# Nanobody substitutions at the surface of a Bacillus winged helix-turn-helix domain

## Target and site

The target was a winged helix-turn-helix domain-containing protein from the Bacillus cereus group, and the sequence used may represent a single domain of it. The binder was a nanobody (VHH) of 124 residues. Every structure and binding outcome described here was predicted by computation, and none was measured.

Target sequence: RELHVDSDAYKVYVNKVEVPLTTKEFEILQLLLQNEKKVLTRENILEKIWGYEYAGDTRMIDTHMKNIRKKLDIPYIKTVKGIGYKIDE

Starting nanobody: QVQLVESGGGLVQAGDSLTLSCAASGRTRGLFTMGWFRQHPGKEREFVASIRLFSGSTYYADSVKGRFTISRDDVKNMVYLQMNSLKPEDTAVYYCAAAKTFNLDFEAEDVDYWGQGTQVTVSS

This is the structural model for those sequences.
Amino acid sequence: RELHVDSDAYKVYVNKVEVPLTTKEFEILQLLLQNEKKVLTRENILEKIWGYEYAGDTRMIDTHMKNIRKKLDIPYIKTVKGIGYKIDE
Amino acid sequence: QVQLVESGGGLVQAGDSLTLSCAASGRTRGLFTMGWFRQHPGKEREFVASIRLFSGSTYYADSVKGRFTISRDDVKNMVYLQMNSLKPEDTAVYYCAAAKTFNLDFEAEDVDYWGQGTQVTVSS
Repeated sequence: RELHVDSDAYKVYVNKVEVPLTTKEFEILQLLLQNEKKVLTRENILEKIWGYEYAGDTRMIDTHMKNIRKKLDIPYIKTVKGIGYKIDE
Repeated sequence: QVQLVESGGGLVQAGDSLTLSCAASGRTRGLFTMGWFRQHPGKEREFVASIRLFSGSTYYADSVKGRFTISRDDVKNMVYLQMNSLKPEDTAVYYCAAAKTFNLDFEAEDVDYWGQGTQVTVSS
């Protein structure tokens, strides 16, 4: 499962086929990949992608992650129960 | 928009060591993987080693495993290839490569940026 990320175009390819992501889905994926091996909490992801002022429900991160996993179907997006998400092989 | 500049090539004798360096500059934030390929005369570029820039995870071709070590210096945006126990069959032009692919085992066709190459010659 090859993953290619074009940050300038906001495009992602899996096995050379474009997978359409929303802007927020792309930004979350990029954040996780740039922090490989580190657990990012739901709060970390919310603050980084929506900003420190945003007072939304952190559980919406779970919805975004579900969509990302469904669209990409890659094995290295991990849930760390009670904490958050990470990229780990 | 990304430039890769190799250095450190040269002429050595079998059994010697040599360190190659690759300096990356420009818009490097979209890169996940860097590595080295080499090209023997009349042949296609072959994979040598790779490193994931954010984790330091590495991957090696079987022909160099145990002899070569890839490493990085994040502050200087440098990637190094330490080559020990060199053999005449290691003689090639060595190319630094950088990719937007997350995969460590990428192929030459998946490379987004190439350096100019540096010659390594190992005499018997």

Residues were numbered sequentially along each chain, without an antibody numbering scheme. The site comprised the target's N-terminal stretch from R1 to D8, nearby K16, helix residues L33 and Q34, loop residues E36 and K37, and Y76, I87 and E89 toward the C-terminus.

In the starting model, the nanobody's CDR3 loop ran along the target's first strand, with backbone hydrogen bonds from binder K100 to target V5 and from binder F102 to target L3. CDR1 reached target V5, D8 and L33, while CDR2 faced Q34, E36, K37 and E89. Each mutant was built on the best design so far and compared with it.

## CDR3 along the target's first strand

The first mutant was T101I/F102W. Binder T101 had hydrogen-bonded to the backbone of target L3, and F102 had rested among target L3, L33, E36, Y76 and I87. This mutant was a better predicted binder and became the best design so far.

I101 exchanged the hydrogen bond for packing against target E2 and H4. W102 kept the contacts of phenylalanine, reached target E89 and hydrogen-bonded to E36, while binder N103 gained a hydrogen bond to target Y76. Tryptophan's larger ring and NH group plausibly suited this greasy patch with an acidic edge, although the two contributions could not be separated.

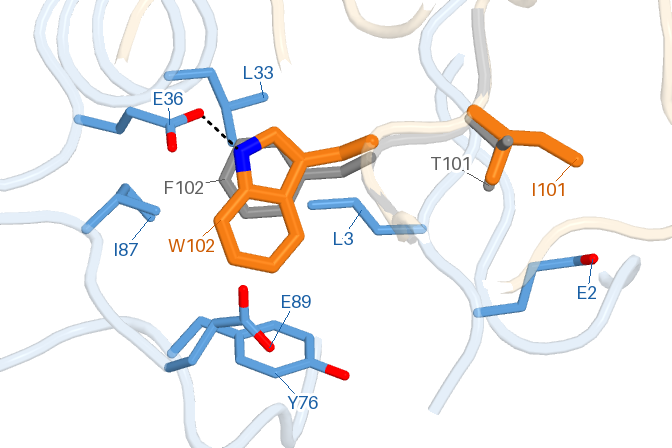
T101I and F102W near target E2, L3, L33, E36, Y76, I87 and E89, with old side chains in gray, new ones in orange and target residues in blue. These views use one predicted model apiece and draw its polar contacts as dashes; only those that persist from model to model count as bonds in the text.

## CDR1, CDR2 and the helix surface

R27I/F54I replaced a CDR1 arginine that formed a salt bridge with target D8 and a CDR2 ring that lay against target Q34. The predicted effect was strongly negative. I54 still touched Q34, but I27 had no lasting contact. Binder F32 left target V5 and L33, and binder L31 met L33 instead, suggesting that CDR1 had shifted as well as losing its salt bridge.

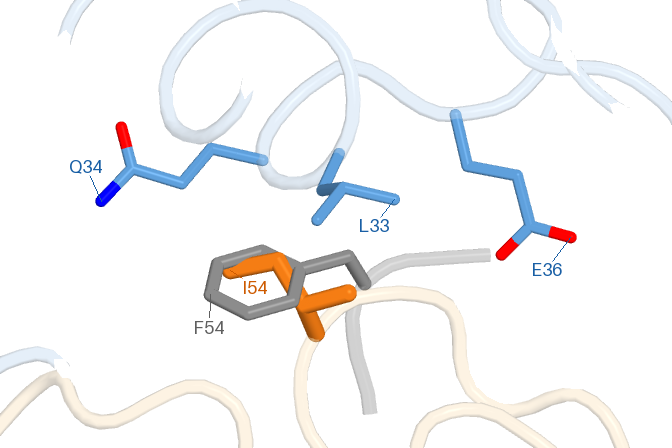
F54I beside target L33, Q34 and E36.

In F32Y/F54G, both substitutions fell on phenylalanines, the first covering target V5 and L33 and the second Q34. The pair was predicted to weaken binding greatly. Y32 retained its contacts, whereas G54 made none, and binder W102 lost its hydrogen bond to target E36. Uncovering Q34 was a likely cost, though a hydroxyl near the nonpolar patch may also have mattered.

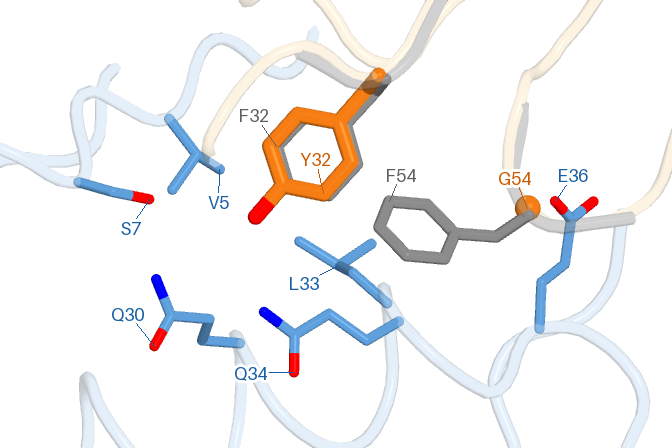
F32Y and F54G with target V5, S7, Q30, L33, Q34 and E36.

F54Y/D112G added a hydroxyl to the ring on target Q34 and removed a CDR3 aspartate that had no steady contact with the target. The mutant was inferior by the score. Y54 stayed on Q34, but binder K100 lost both its backbone bond to target V5 and its salt bridge to D6, and the bond from W102 to target E36 disappeared. A flexible glycine may have loosened CDR3.

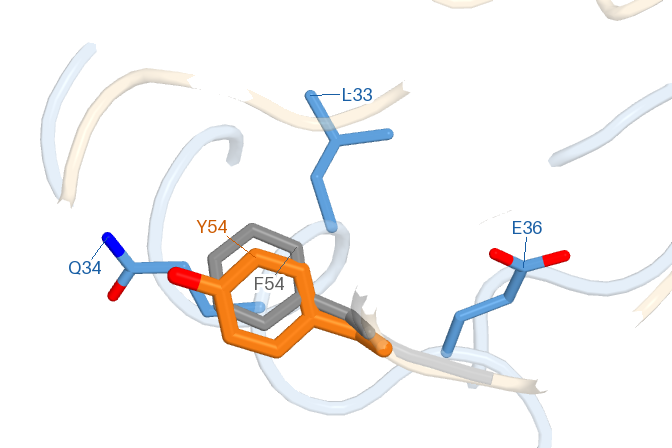
F54Y next to target L33, Q34 and E36.

The next mutant, G30S/S55Y, altered a glycine that grazed target V5 and S7 and a serine that lay against target E36 and K37, hydrogen-bonding to E36. It was a much poorer predicted binder. S30 remained peripheral. Y55 touched the same target residues as the serine, but neither it nor binder W102 now hydrogen-bonded to E36. The bulky ring may have crowded this polar spot.

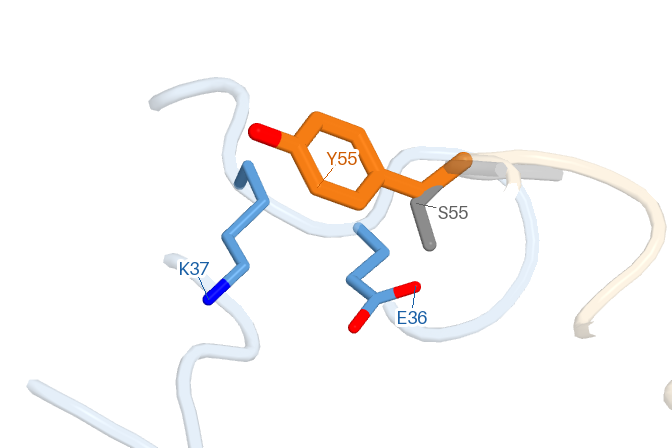
S55Y at target E36 and K37.

## Contacts of CDR3 and its neighboring loops

N103I/E109L made two CDR3 positions hydrophobic. Binder N103 had touched target E2 and hydrogen-bonded to Y76 and the backbone of R1 and L3, while E109 had only brushed target K16. Predicted binding fell sharply. I103 kept only the E2 contact, L109 made none, and binder D110 lost its salt bridge to K16. New hydrogen bonds from CDR2 did not compensate, probably because isoleucine could not replace an amide anchored to the target's backbone.

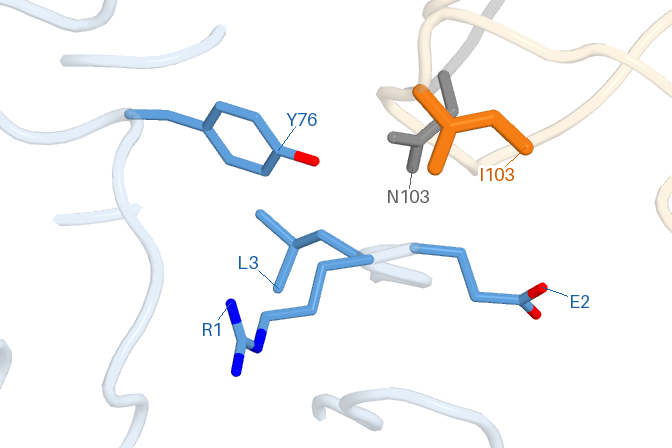
N103I among target R1, E2, L3 and Y76.

F54W/W102V enlarged the ring on target Q34 and shrank the residue seated among target L3, L33, Y76 and I87. This mutant was far inferior by the score. No reliable binding arrangement emerged, so its contacts could not be read. Valine was presumably too small to fill the space that tryptophan had occupied.

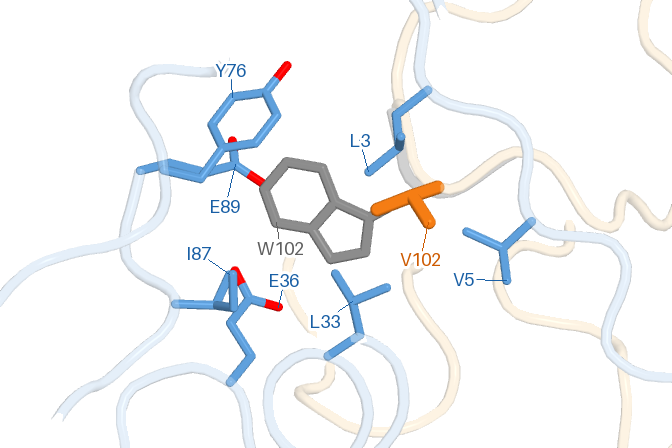
W102V with target L3, V5, L33, E36, Y76, I87 and E89.

F32N/D110N put asparagine in place of the ring on target V5 and L33 and of an aspartate that paired with target K16 while lying near the like-charged E2. The predicted effect was again strongly negative, and the nanobody could not be placed with confidence. Losing nonpolar cover, the salt bridge or both could have been responsible.

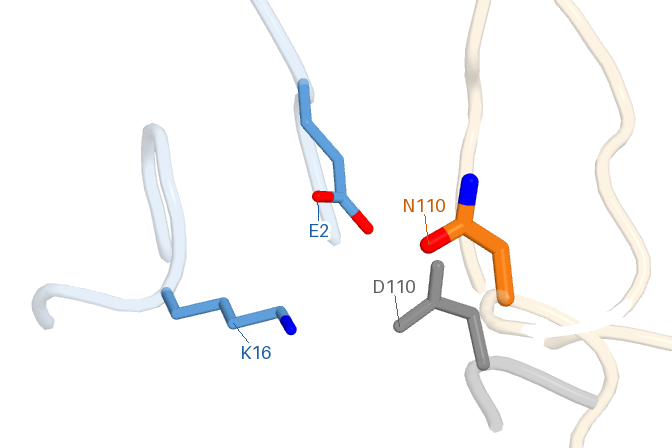
D110N near target E2 and K16.

R27I/F54W revisited the binder's partners for target D8 and Q34. It was a poorer predicted binder, though the loss was smaller than with R27I/F54I. W54 lay on Q34 and hydrogen-bonded to target E36 and the backbone of L33. I27 again made no steady contact, and binder L31 again took over from F32. The repeated shift pointed to R27I as its cause, and in that background tryptophan appeared to suit position 54 better than isoleucine.

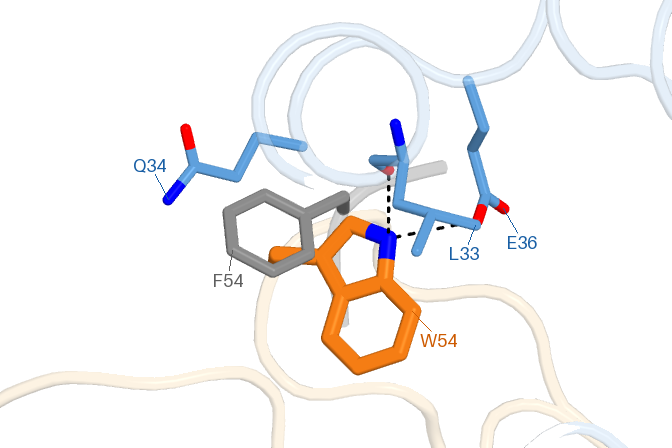
F54W alongside target L33, Q34 and E36.

## The charged edges of the site

S55N/S57N lengthened two CDR2 serines facing target E36 and K37, of which S55 hydrogen-bonded to E36 and S57 made only glancing contact. The substitutions were predicted to weaken binding considerably. Both asparagines hydrogen-bonded to E36, but position 55 no longer touched K37 and binder W102 lost its own bond to E36. The amides may have competed with tryptophan for the carboxylate, so added hydrogen bonds were no guarantee of improvement.

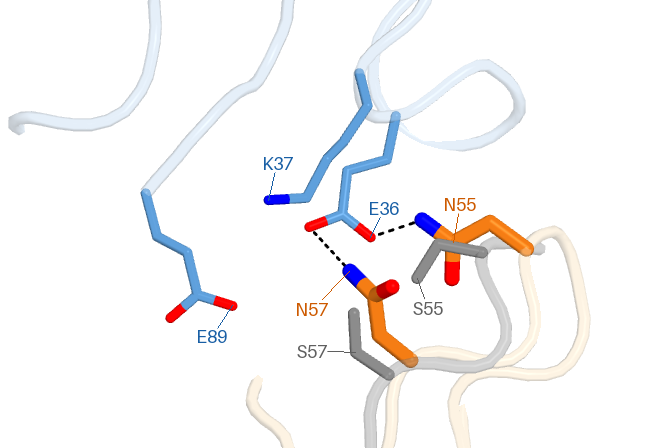
S55N and S57N facing target E36, K37 and E89.

R29V/E109R changed two residues on the fringe, R29 just reaching target D8 and E109 just reaching target K16. Predicted binding was essentially unchanged, and the mutant was not carried forward. V29 had no stable contact, and R109 placed a positive charge near K16. Both positions probably contributed little directly, unless opposing effects canceled.

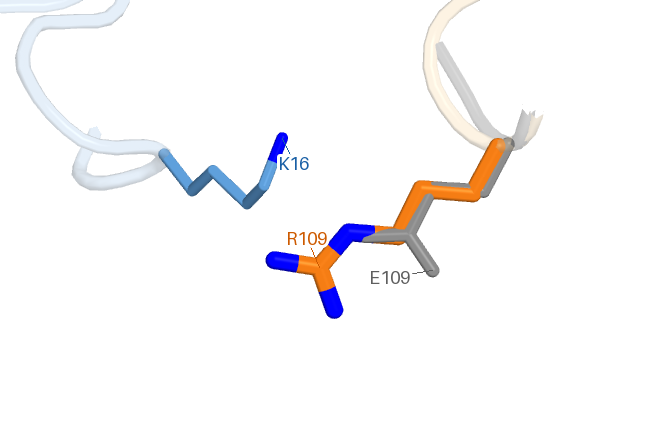
E109R near target K16.

R27W/N103D replaced the arginine paired with target D8 and the amide bonded to target R1, L3 and Y76. The result was a much poorer predicted binder. W27 found no steady partner. D103 kept the bonds to L3 and Y76 but lost that to R1, and binder W102 lost its bond to target E36. Besides the missing salt bridge, a new negative charge against target E2 was a plausible penalty.

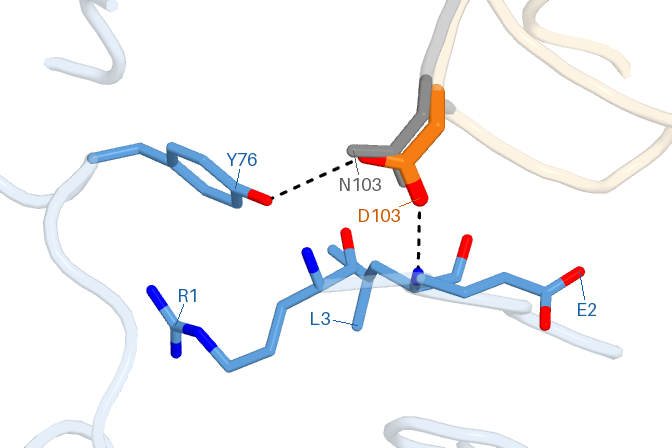
N103D with target R1, E2, L3 and Y76.

## The aromatic contacts and their surroundings

F32V/F54L exchanged the rings on target V5, L33 and Q34 for aliphatic side chains. The predicted effect was negative. L54 still met Q34, but V32 only skimmed V5 and no longer reached L33. Binder S57 gained a hydrogen bond to target E36 as W102 lost one. Valine was probably too short to span the nonpolar patch.

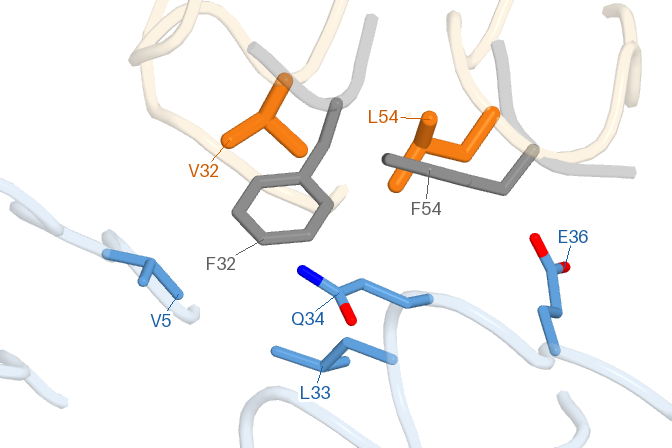
F32V and F54L near target V5, L33, Q34 and E36.

F32L/R52H altered the ring on target V5 and L33 together with the CDR2 arginine that formed salt bridges to target E36 and E89. The mutant was markedly inferior by the score. L32 preserved its contacts and H52 hydrogen-bonded to E36, but the salt bridges were gone, and CDR3 lost packing on target E2 and H4. A shorter, largely neutral histidine seemed unable to link the two carboxylates.

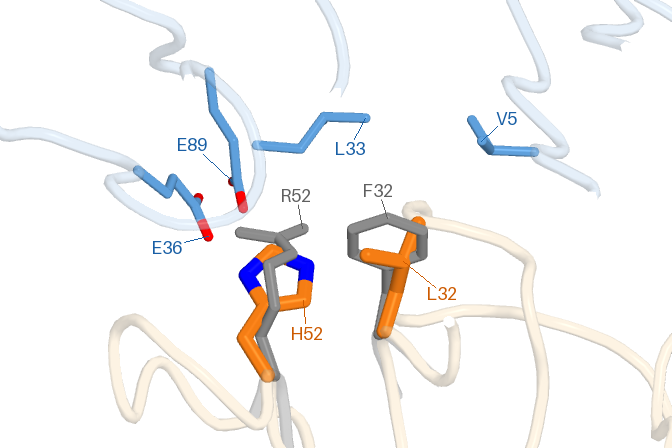
F32L and R52H with target V5, L33, E36 and E89.

In W102M/D110L, the substituted residues were the tryptophan in the target's L3, L33, Y76 and I87 patch and the aspartate paired with target K16. Binding was predicted to weaken greatly, and the modelling gave no dependable position for the nanobody. Flexible methionine may have been a poor substitute for a broad ring, although the charge was removed at the same time.

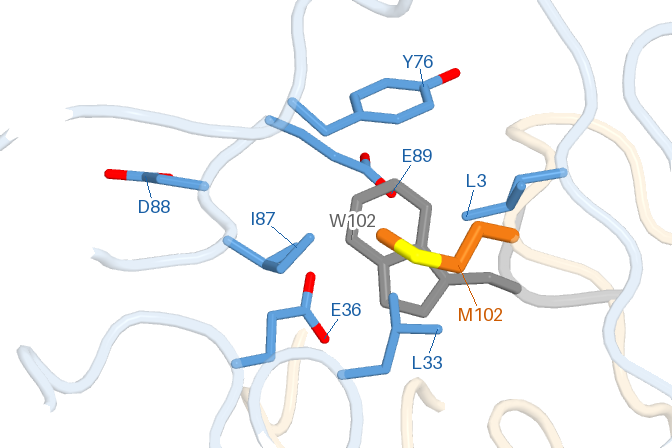
W102M among target L3, L33, E36, Y76, I87, D88 and E89.

R29S/F54L combined a substitution at the arginine bordering target D8 with another at the ring on Q34. It was a far poorer predicted binder. S29 made no steady contact, L54 remained on Q34, and the rest of the interface was retained. The contacts did not explain so large a loss.

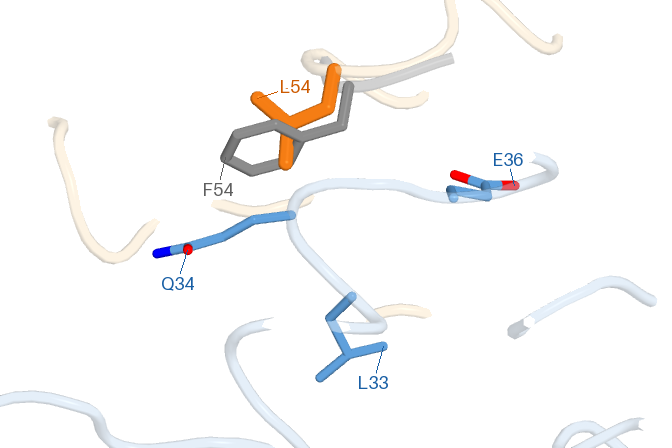
F54L beside target L33, Q34 and E36.

## The rim of the interface

S57L/D110L introduced leucine at a serine on the margin of target E36 and K37 and at the aspartate paired with target K16. The predicted effect was strongly negative. L57 remained marginal, and L110 touched K16 without a salt bridge. Binder W102 moved its hydrogen bond from target E36 to E89, and I101 left target H4. Nonpolar contact with the lysine apparently did not replace charge pairing.

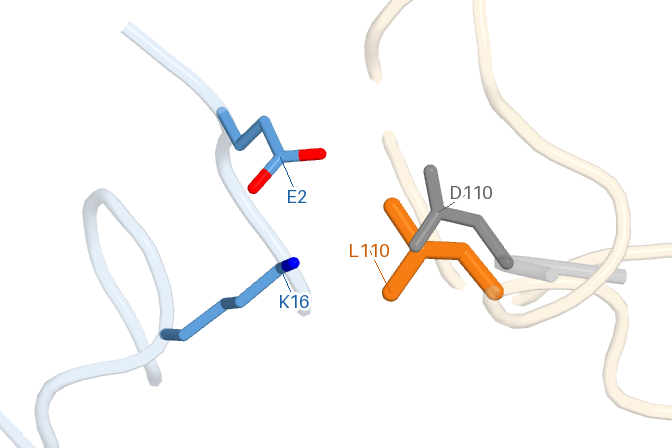
D110L near target E2 and K16.

R29P/F32V changed the CDR1 residues at the edge of target D8 and over target V5 and L33. This mutant was much inferior by the score. P29 settled against D8, but V32 lost steady contact with the target, and binder W102 no longer bonded to target E36. The nonpolar patch was left without its ring, and proline may also have constrained the loop.

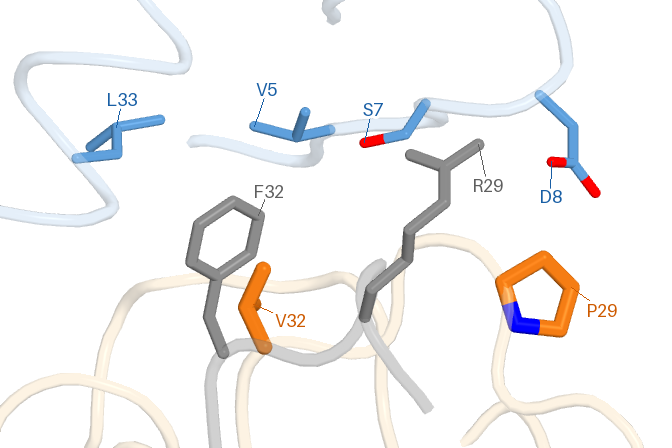
R29P and F32V with target V5, S7, D8 and L33.

F54Y/A99S added a hydroxyl both to the ring on target Q34 and to a CDR3 alanine that had no steady target contact. The pair was predicted to strengthen binding and was carried forward. Y54 stayed on Q34 and S99 stayed off the target, so the contacts offered no explanation. Because F54Y had fared worse alongside D112G, the accompanying substitution evidently mattered, perhaps through the shape of CDR3. Neither substitution could be credited alone.

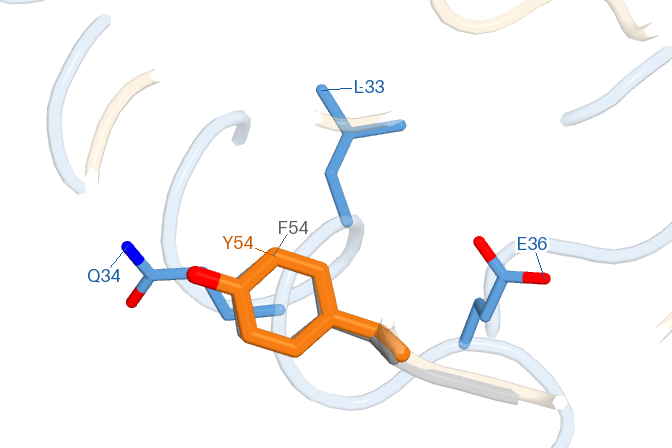
F54Y against target L33, Q34 and E36.

## The resulting design and the needs of the site

The best design overall carried F54Y/A99S/T101I/F102W. It was a far better predicted binder than the starting nanobody, and its interface was modelled with confidence.

Final nanobody: QVQLVESGGGLVQAGDSLTLSCAASGRTRGLFTMGWFRQHPGKEREFVASIRLYSGSTYYADSVKGRFTISRDDVKNMVYLQMNSLKPEDTAVYYCAASKIWNLDFEAEDVDYWGQGTQVTVSS

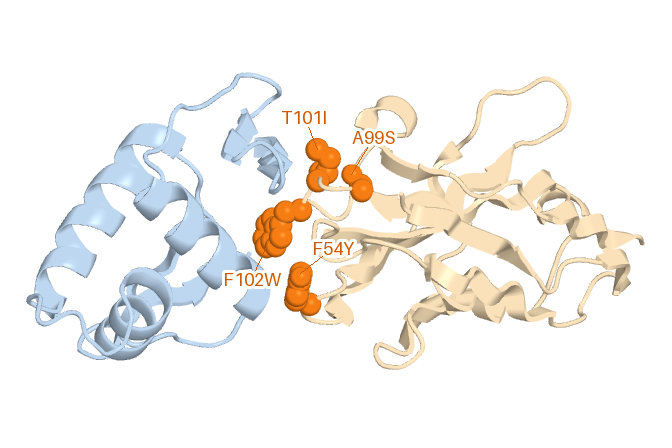
The whole final complex, with the target in pale blue, the binder in pale orange and side chains that differ from the start as orange spheres.

All substitutions were made in pairs, so preferences at single positions remained inferences. The predictions favored a CDR3 paired with the target's first strand through the backbone of K100 and W102. They favored a large aromatic at 102 among target L3, L33, Y76 and I87, isoleucine at 101 over E2 and H4, and a neutral amide at 103 to bond with R1, L3 and Y76. On either side, the preferred designs had phenylalanine at 32 over target V5 and L33, an aromatic at 54 on Q34, and a small serine at 55 beside E36 and K37.

Around this core, the predictions favored complementary charges: binder R27 for target D8, R52 for E36 and E89, K100 for D6, and D110 for K16. Positions 29 and 109 tolerated at least one pair of replacements. The changes to avoid, as predicted, were removing these salt bridges, shrinking the side chains at 32 or 102, putting isoleucine or aspartate at 103, and crowding target E36 with larger CDR2 residues at 55.